The target is a polymerase nucleotidyl transferase domain-containing protein from Actinomycetota.

Target sequence: MLDAAAPILRSIAEEHGYSRLAVFGSVARRRARDDSDIDLVVEAPAGISSFDFIRFRQLLEQVLGRQIDLVEYGGLKPGLDDDIRREAVLL

Starting minibinder, 88 residues: MEEALREYRETDRRLEALIAEIEREGEAGGPPAFVAEALRGLTEAAADLRRLVRKGASEEIIKFYIGVAVDMIGEVKTVLERHRAARQ

In silico complex, binder last:
């Protein structure tokens, strides 16, 4: 189902200034159950507030009908960021 | 993970304290739109952290959302101080 939603998720991200929206974690590894949380990573625009970030995540959740753990590439510790880049599947 | 959970507990306390402070600001006649937005955002940040800890999310994801909560605390405090200064 993520494949079908990818174009609109990408469009929403671009509209709000985000880029490189990708899935990682269990969904990327094809181990997710139908009701599993979805791990997404994104590049946020400069200067956004924490309120804007949470609102953006909630908008993606509304589109997917699932909870999303959204993180930013630049907000992760070194090492994990590298692993996510290798694992991540761009939407 | 012990350090991340310690940071979580401290951040949770800060969120709860600020929520209570914003509630008092609303009762004291503070700007309704600010009060409503701050309460909603702070409550959501606290719920997100609690959910992530409860489900055993990775230390890195928990720490990322601690950072989001800390940023939100600072953002709300800045606006709150501005409103209080305007009343003095």
């Amino acid at each position: 189902m993520l494949d079908a939603a990818a174009p609109i998720l990408r469009s929403i991200a671009e509209e709000h200034g985000y880029s490189r929206l990708a899935v990682f974690g269990s969904v990327a590894r094809r181990r997710a159950r139908d009701d599993s949380d979805i791990d997404l990573v994104v590049e946020a625009p400069a200067g956004i507030s924490s309120f804007d970030f949470i609102r953006f995540r909630q908008l993606l959740e509304q589109v997917l009908g699932r909870q999303i753990d959204l993180v930013e590439y630049g907000g992760l510790k070194p090492g994990l960021d590298d692993d996510i880049r290798r694992e991540a599947v761009l939407l | 993970m012990e350090e991340a959970l310690r940071e979580y507990r401290e951040t949770d306390r800060r969120l709860e304290a600020l929520i209570a402070e914003i509630e008092r600001e609303g009762e004291a006649g503070g700007p309704p739109a600010f009060v409503a937005e701050a309460l909603r955002g702070l409550t959501e940040a606290a719920a997100d952290l609690r959910r992530l800890v409860r489900k055993g999310a990775s230390e890195e994801i928990i720490k990322f959302y601690i950072g989001v909560a800390v940023d939100m605390i600072g953002e709300v405090k800045t606006v709150l101080e501005r409103h209080r200064a305007a009343r003095q």

All structures and binding outcomes here are computed estimates, and none has been tested experimentally.

Step 1 makes Y65F in the starting design, the first incumbent. Y65, on binder helix 3, rests against target L70 and hydrogen bonds to its backbone. Following the mutation, the complex shows severely impaired predicted binding. The variant has no reliable placement on the target. Phenylalanine keeps the ring and lacks only the hydroxyl, which suggests that the bond to this target strand is an important anchor.

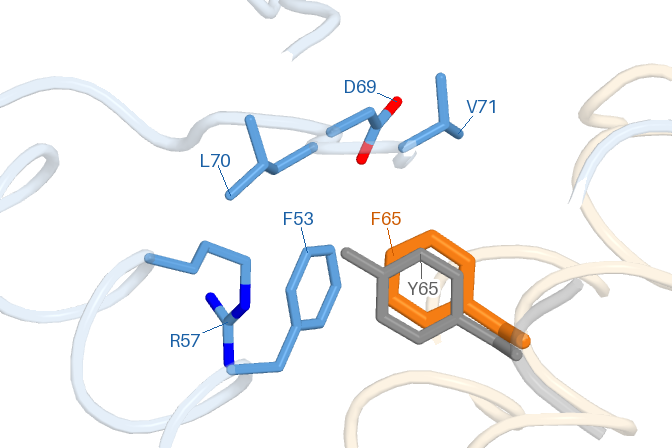
Y65F beside target F53, R57, D69, L70 and V71, with the old side chain gray, the new one orange and target residues blue. Here and below, any dashes link polar atoms that lie close in one sampled model; a bond that most other predictions lack is treated as absent in the text.

Step 2 tries F64L. The binder's F64 ring lies among target F53, V71, E72 and G75. Modelled affinity after the mutation stands far below that of the incumbent, and the binding geometry becomes uncertain. Leucine is also hydrophobic, so the site probably depends on the size and flat shape of the phenyl ring.

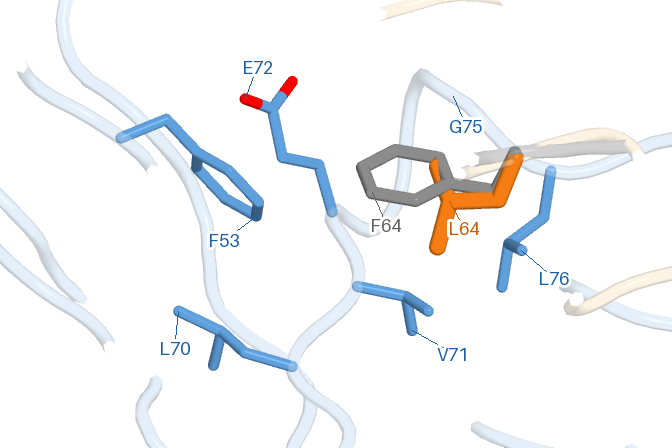
F64L laid onto the incumbent's pose, with target F53, V71, E72 and G75.

Step 3 pairs R51T with I61F. Binder R51, on helix 2, touches target Q67 near the similarly charged R57, while binder I61 just grazes target F24, D39 and V71. The variant's computed affinity appears lower than the incumbent's. F61 fits against target F24, D69, V71 and L76, but T51 makes no lasting contact, and binder M72 loses its backbone hydrogen bond to target S50. The added packing may not repay these losses, though either mutation could be responsible.

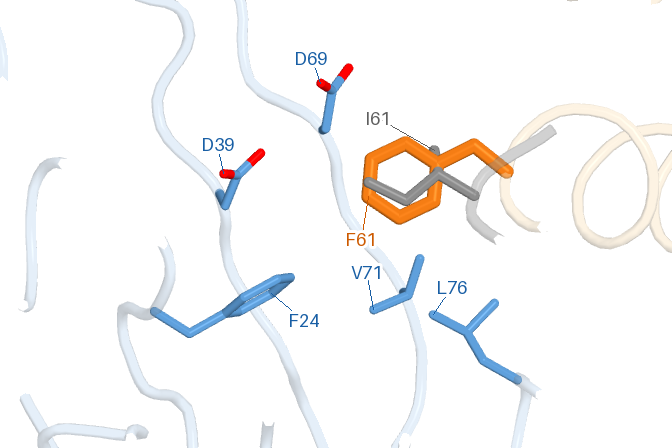
I61F among target F24, D39, D69, V71 and L76.

Step 4 combines E44Y and R51Q. Binder E44 hydrogen bonds to target Q58, and R51 sits by target Q67 and R57. The predicted interaction with the target suffers. Y44 lies against target I54 and Q58 without the hydrogen bond, while Q51 forms one to target Q67. Both variants lacking R51 fall behind, so the arginine may be useful despite the nearby positive charge, although neither tests it alone.

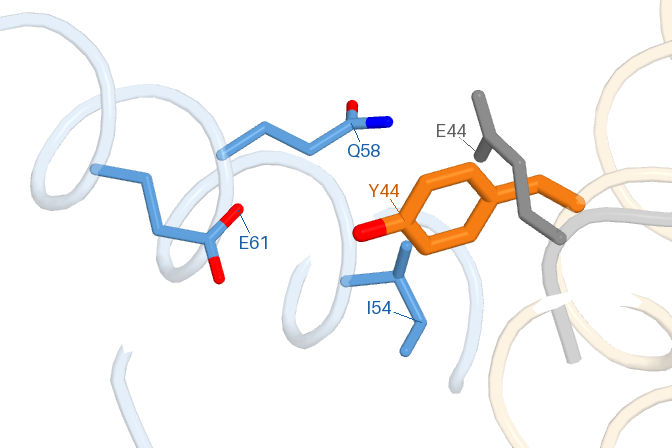
E44Y with target I54, Q58 and E61.

Step 5 introduces L52N and F64W. Binder L52 only brushes target D69, and F64 occupies the site by target F53 and V71. According to the prediction, the variant binds far worse than the incumbent. No dependable complex emerges. Tryptophan may be too large where leucine seems too small, but a polar asparagine at 52 could also disturb the binder's own packing.

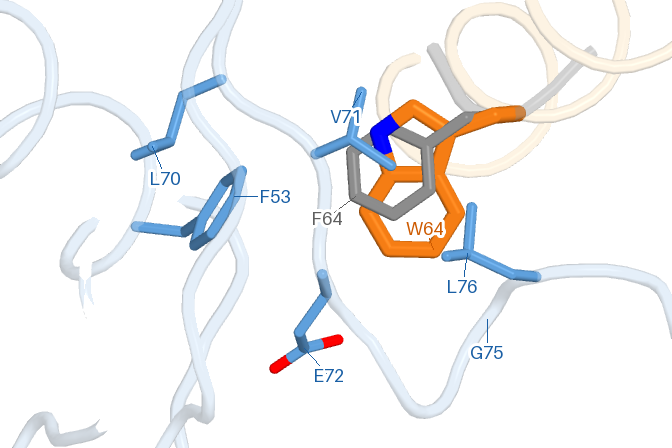
F64W surrounded by target F53, L70, V71, E72, G75 and L76.

Step 6 tests E37S with K55I. Both original residues form salt bridges from helix 2, E37 to target R55 and binder K55 to target D37 and D69. Measured against the incumbent only in the model, the binding outcome is a large loss. The binder's position is left unresolved. Neither replacement is charged, so the helix plausibly loses electrostatic tethers near both ends.

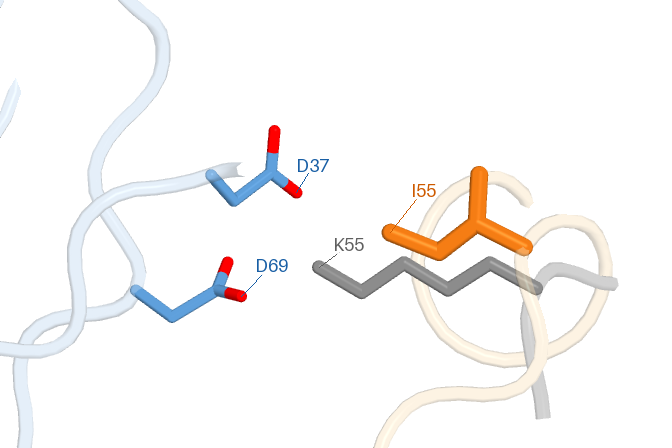
Binder K55I facing target D37 and D69.

Step 7 makes E44Q, A45N and D71K. Binder E44 bonds to target Q58, while A45 and D71 lightly touch target I54 and S50, respectively. Following these mutations, modelled binding is greatly impaired. With no trustworthy arrangement to inspect, contacts cannot explain the result. Asparagine may crowd the space beside target I54, and it favors a helix less than alanine does.

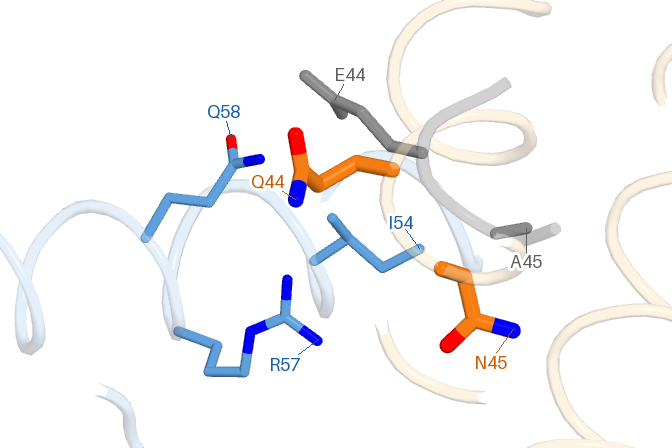
E44Q and A45N laid onto the incumbent's pose, near target I54, R57 and Q58.

Step 8 brings together E37A, A45G and D71E. Binder E37 pairs with target R55, and A45 and D71 make their marginal contacts with target I54 and S50. Predicted affinity stands far below the incumbent's. The variant cannot be placed with confidence. Losing the salt bridge and loosening helix 2 with glycine are both plausible causes, and this combination cannot separate them.

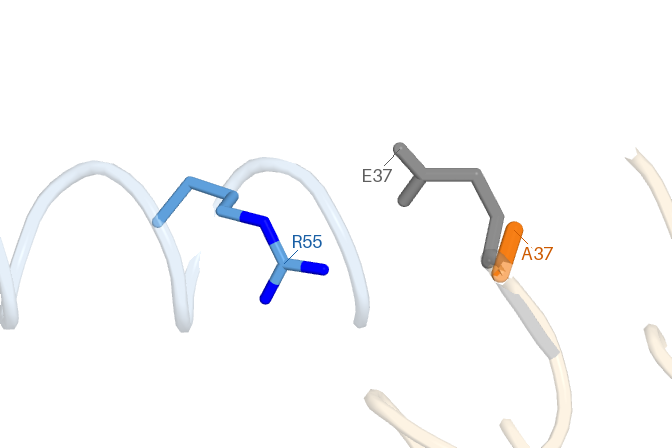
Binder E37A opposite target R55.

Step 9 is the single mutation R40W. Binder R40 holds its positive charge close to target R55. The variant's affinity, as computed, is higher than the incumbent's. W40 spreads across target F51, I54 and R55, and binder E60 loses its contact with target K77. The likely benefit is twofold: a repulsion disappears, and a broad ring covers a hydrophobic patch on the target helix. R40W is carried forward in the new incumbent.

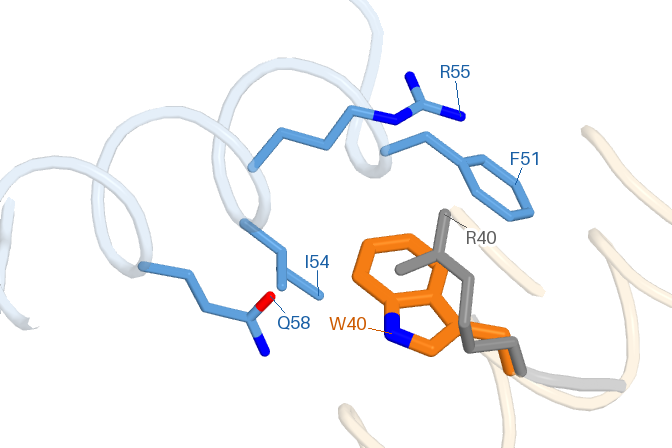
R40W alongside target F51, I54, R55 and Q58.

Step 10 adds E60F and I61N. Binder E60 touches target L80 near the acidic D81, and I61 now rests on target F24. The modelled interaction is essentially unaffected, so the incumbent stays. F60 reaches target V71, L76, L80 and I84, while N61 hydrogen bonds to target D39. Hydrophobic contact gained at 60 may offset that surrendered at 61, or both changes may matter little.

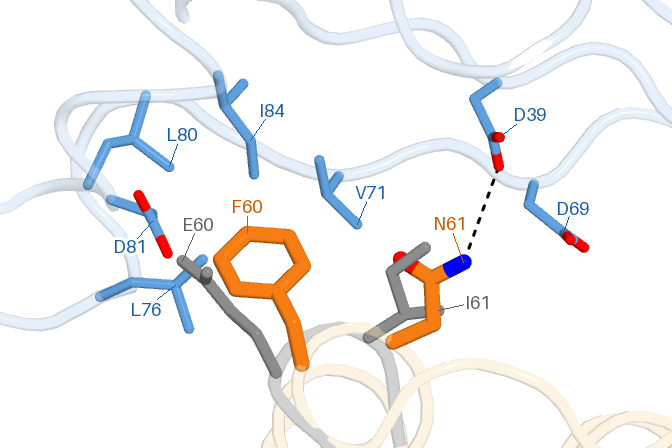
E60F and I61N with target D39, V71, L76, L80, D81 and I84.

Step 11 applies W40Q and Y65K. Binder W40 covers target F51, I54 and R55, and Y65 contacts target F53 and L70, bonding to the L70 backbone. The variant is predicted to bind far worse than the incumbent. It has no well-defined bound position. Two aromatic anchors go at once, and the single mutations at 40 and 65 suggest that each removal contributes.

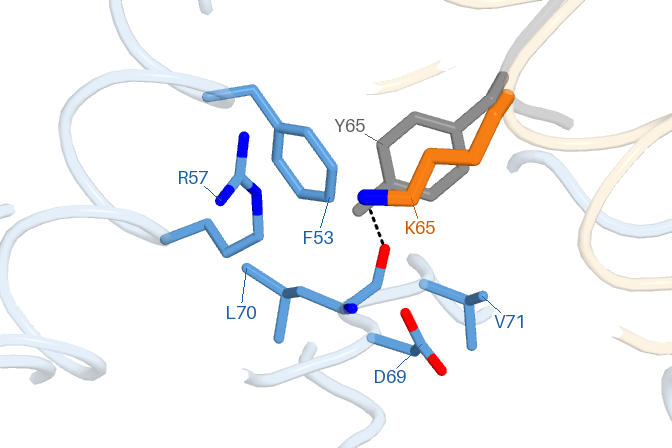
Y65K near target F53, R57, D69, L70 and V71.

Step 12 reverses a charge with E75R. Binder E75 sits against target S49 and S50, hydrogen bonding to both the backbone and side chain of S50. Relative to the incumbent, the expected binding outcome is a loss. R75 touches target S49 and F51 but makes neither bond, and binder D71 takes them over. The start of this target helix seems to favor a carboxylate, and the one at 71 apparently does not fully compensate.

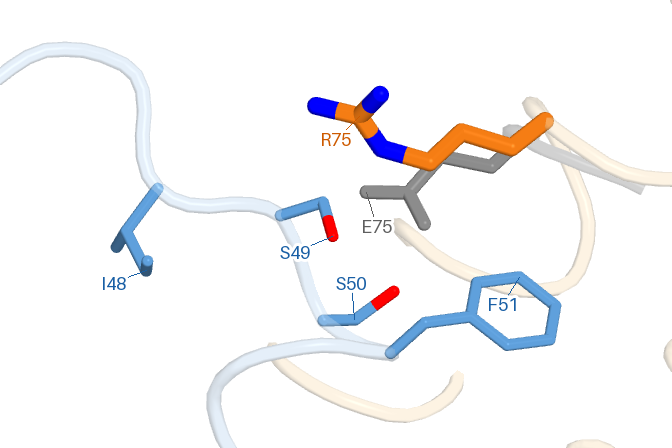
E75R next to target I48, S49, S50 and F51.

Step 13 tries V79K on helix 3, where the valine has no persistent target contact. Following the mutation, the complex shows practically unchanged predicted binding, and the incumbent is retained. K79 also stays clear of the target, which probably explains why the new charge is tolerated.

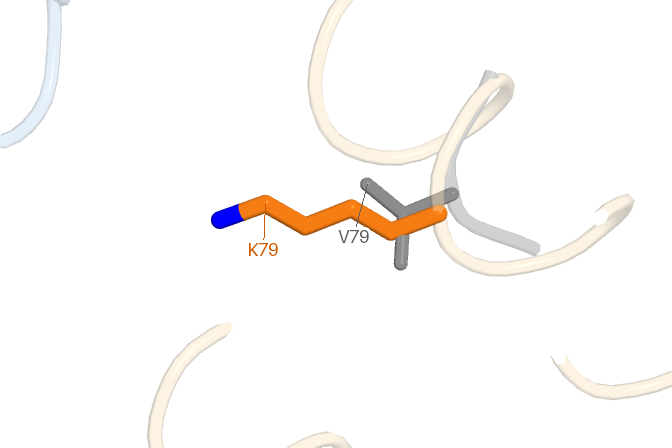
V79K, with no target residue near enough to be drawn.

Step 14 couples E60P with D71K. Binder E60 lies by target L80 and D81, and D71 skims target S50. Computed affinity stands above that of the incumbent. P60 contacts target D81 without the charge repulsion, and proline is often tolerated this early in a helix. K71 runs along target S49 and S50 and hydrogen bonds to the I48 backbone, although binder M72 loses its backbone bond to S50. Either mutation may supply the gain, and both are carried forward. D71K alone now seems an unlikely explanation for step 7.

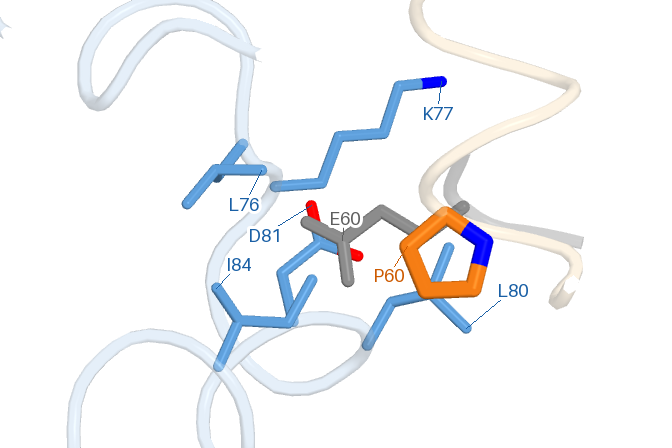
E60P with target L76, K77, L80, D81 and I84.

Step 15 makes G56R, K63W and E81A. Binder K63 lies near the similarly charged target K77, while binder G56, in a loop, and E81 have no regular target partners. In the model, the variant's affinity is higher than the incumbent's. W63 settles against target K77 and L80, and binder P60 shifts from target D81 to L80. R56 and A81 remain out of steady contact. Trading repulsion for aromatic packing at 63 is a plausible reason, though it is not tested separately. All three mutations join the incumbent.

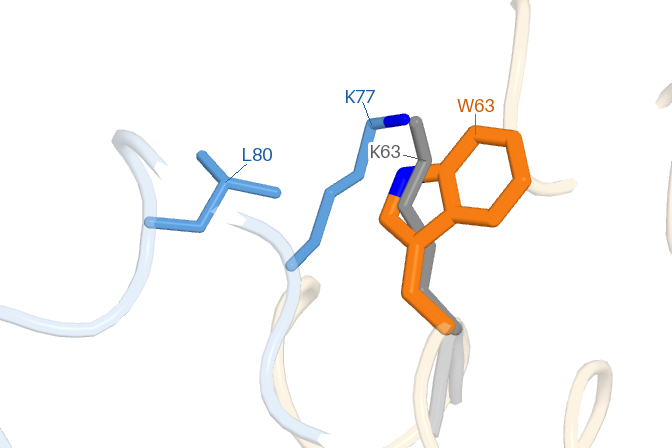
K63W beside target K77 and L80.

Step 16 combines D48S, R51E and P60E. Binder D48 forms a salt bridge with target R57, R51 now pairs with target D37 and D69, and P60 rests on target L80 and I84. The predicted interaction suffers, and the incumbent stays. S48 keeps only a hydrogen bond to target R57, E51 has no stable contact, and E60 touches target L80 near the acidic D83. Lost salt bridges and added repulsion probably share the cost.

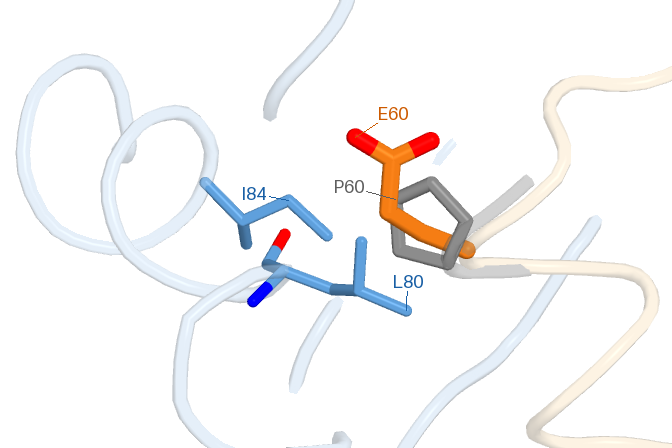
P60E near target L80 and I84.

The best design overall comes from step 15. It carries R40W, G56R, E60P, K63W, D71K and E81A, has a confidently modelled interface, and is predicted to bind far better than the start.

Final sequence: MEEALREYRETDRRLEALIAEIEREGEAGGPPAFVAEALWGLTEAAADLRRLVRKRASEPIIWFYIGVAVKMIGEVKTVLARHRAARQ

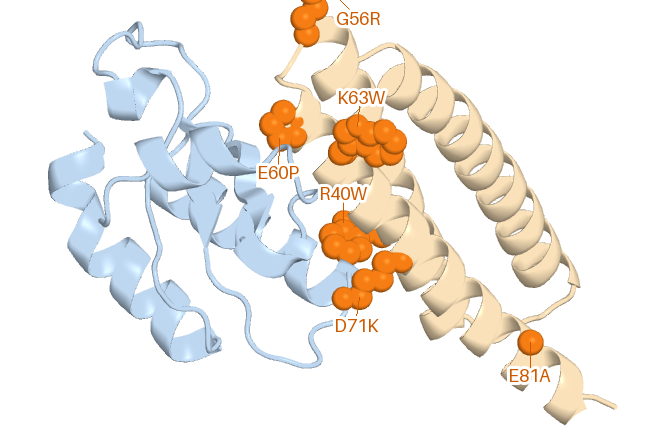
The whole final complex, with the target pale blue, the binder pale orange and side chains that differ from the start as orange spheres.

For this target, the predictions favor a binder anchored by helix 3. Single mutations give the clearest support to phenylalanine at 64 against target F53 and V71, tyrosine at 65 bonding to the target L70 backbone, and glutamate at 75 bonding to target S50. Hydrophobic V68, M72 and V76 cover target F53 and F51, though they are never varied. On helix 2, the predictions favor tryptophan at 40 over target F51 and I54.

Combined mutations give softer support to complementary charges: binder E37 and D48 toward target R55 and R57, and binder R51 and K55 toward target D37 and D69. They also lean toward keeping binder E44 and A45, with proline at 60, tryptophan at 63 and lysine at 71. The predictions argue against resizing the side chain at 64, removing the hydroxyl at 65, reversing the charge at 75 or stripping the salt bridges. They also disfavor like charges facing the target at 40, and probably at 60 and 63, where nonpolar packing appears to serve better.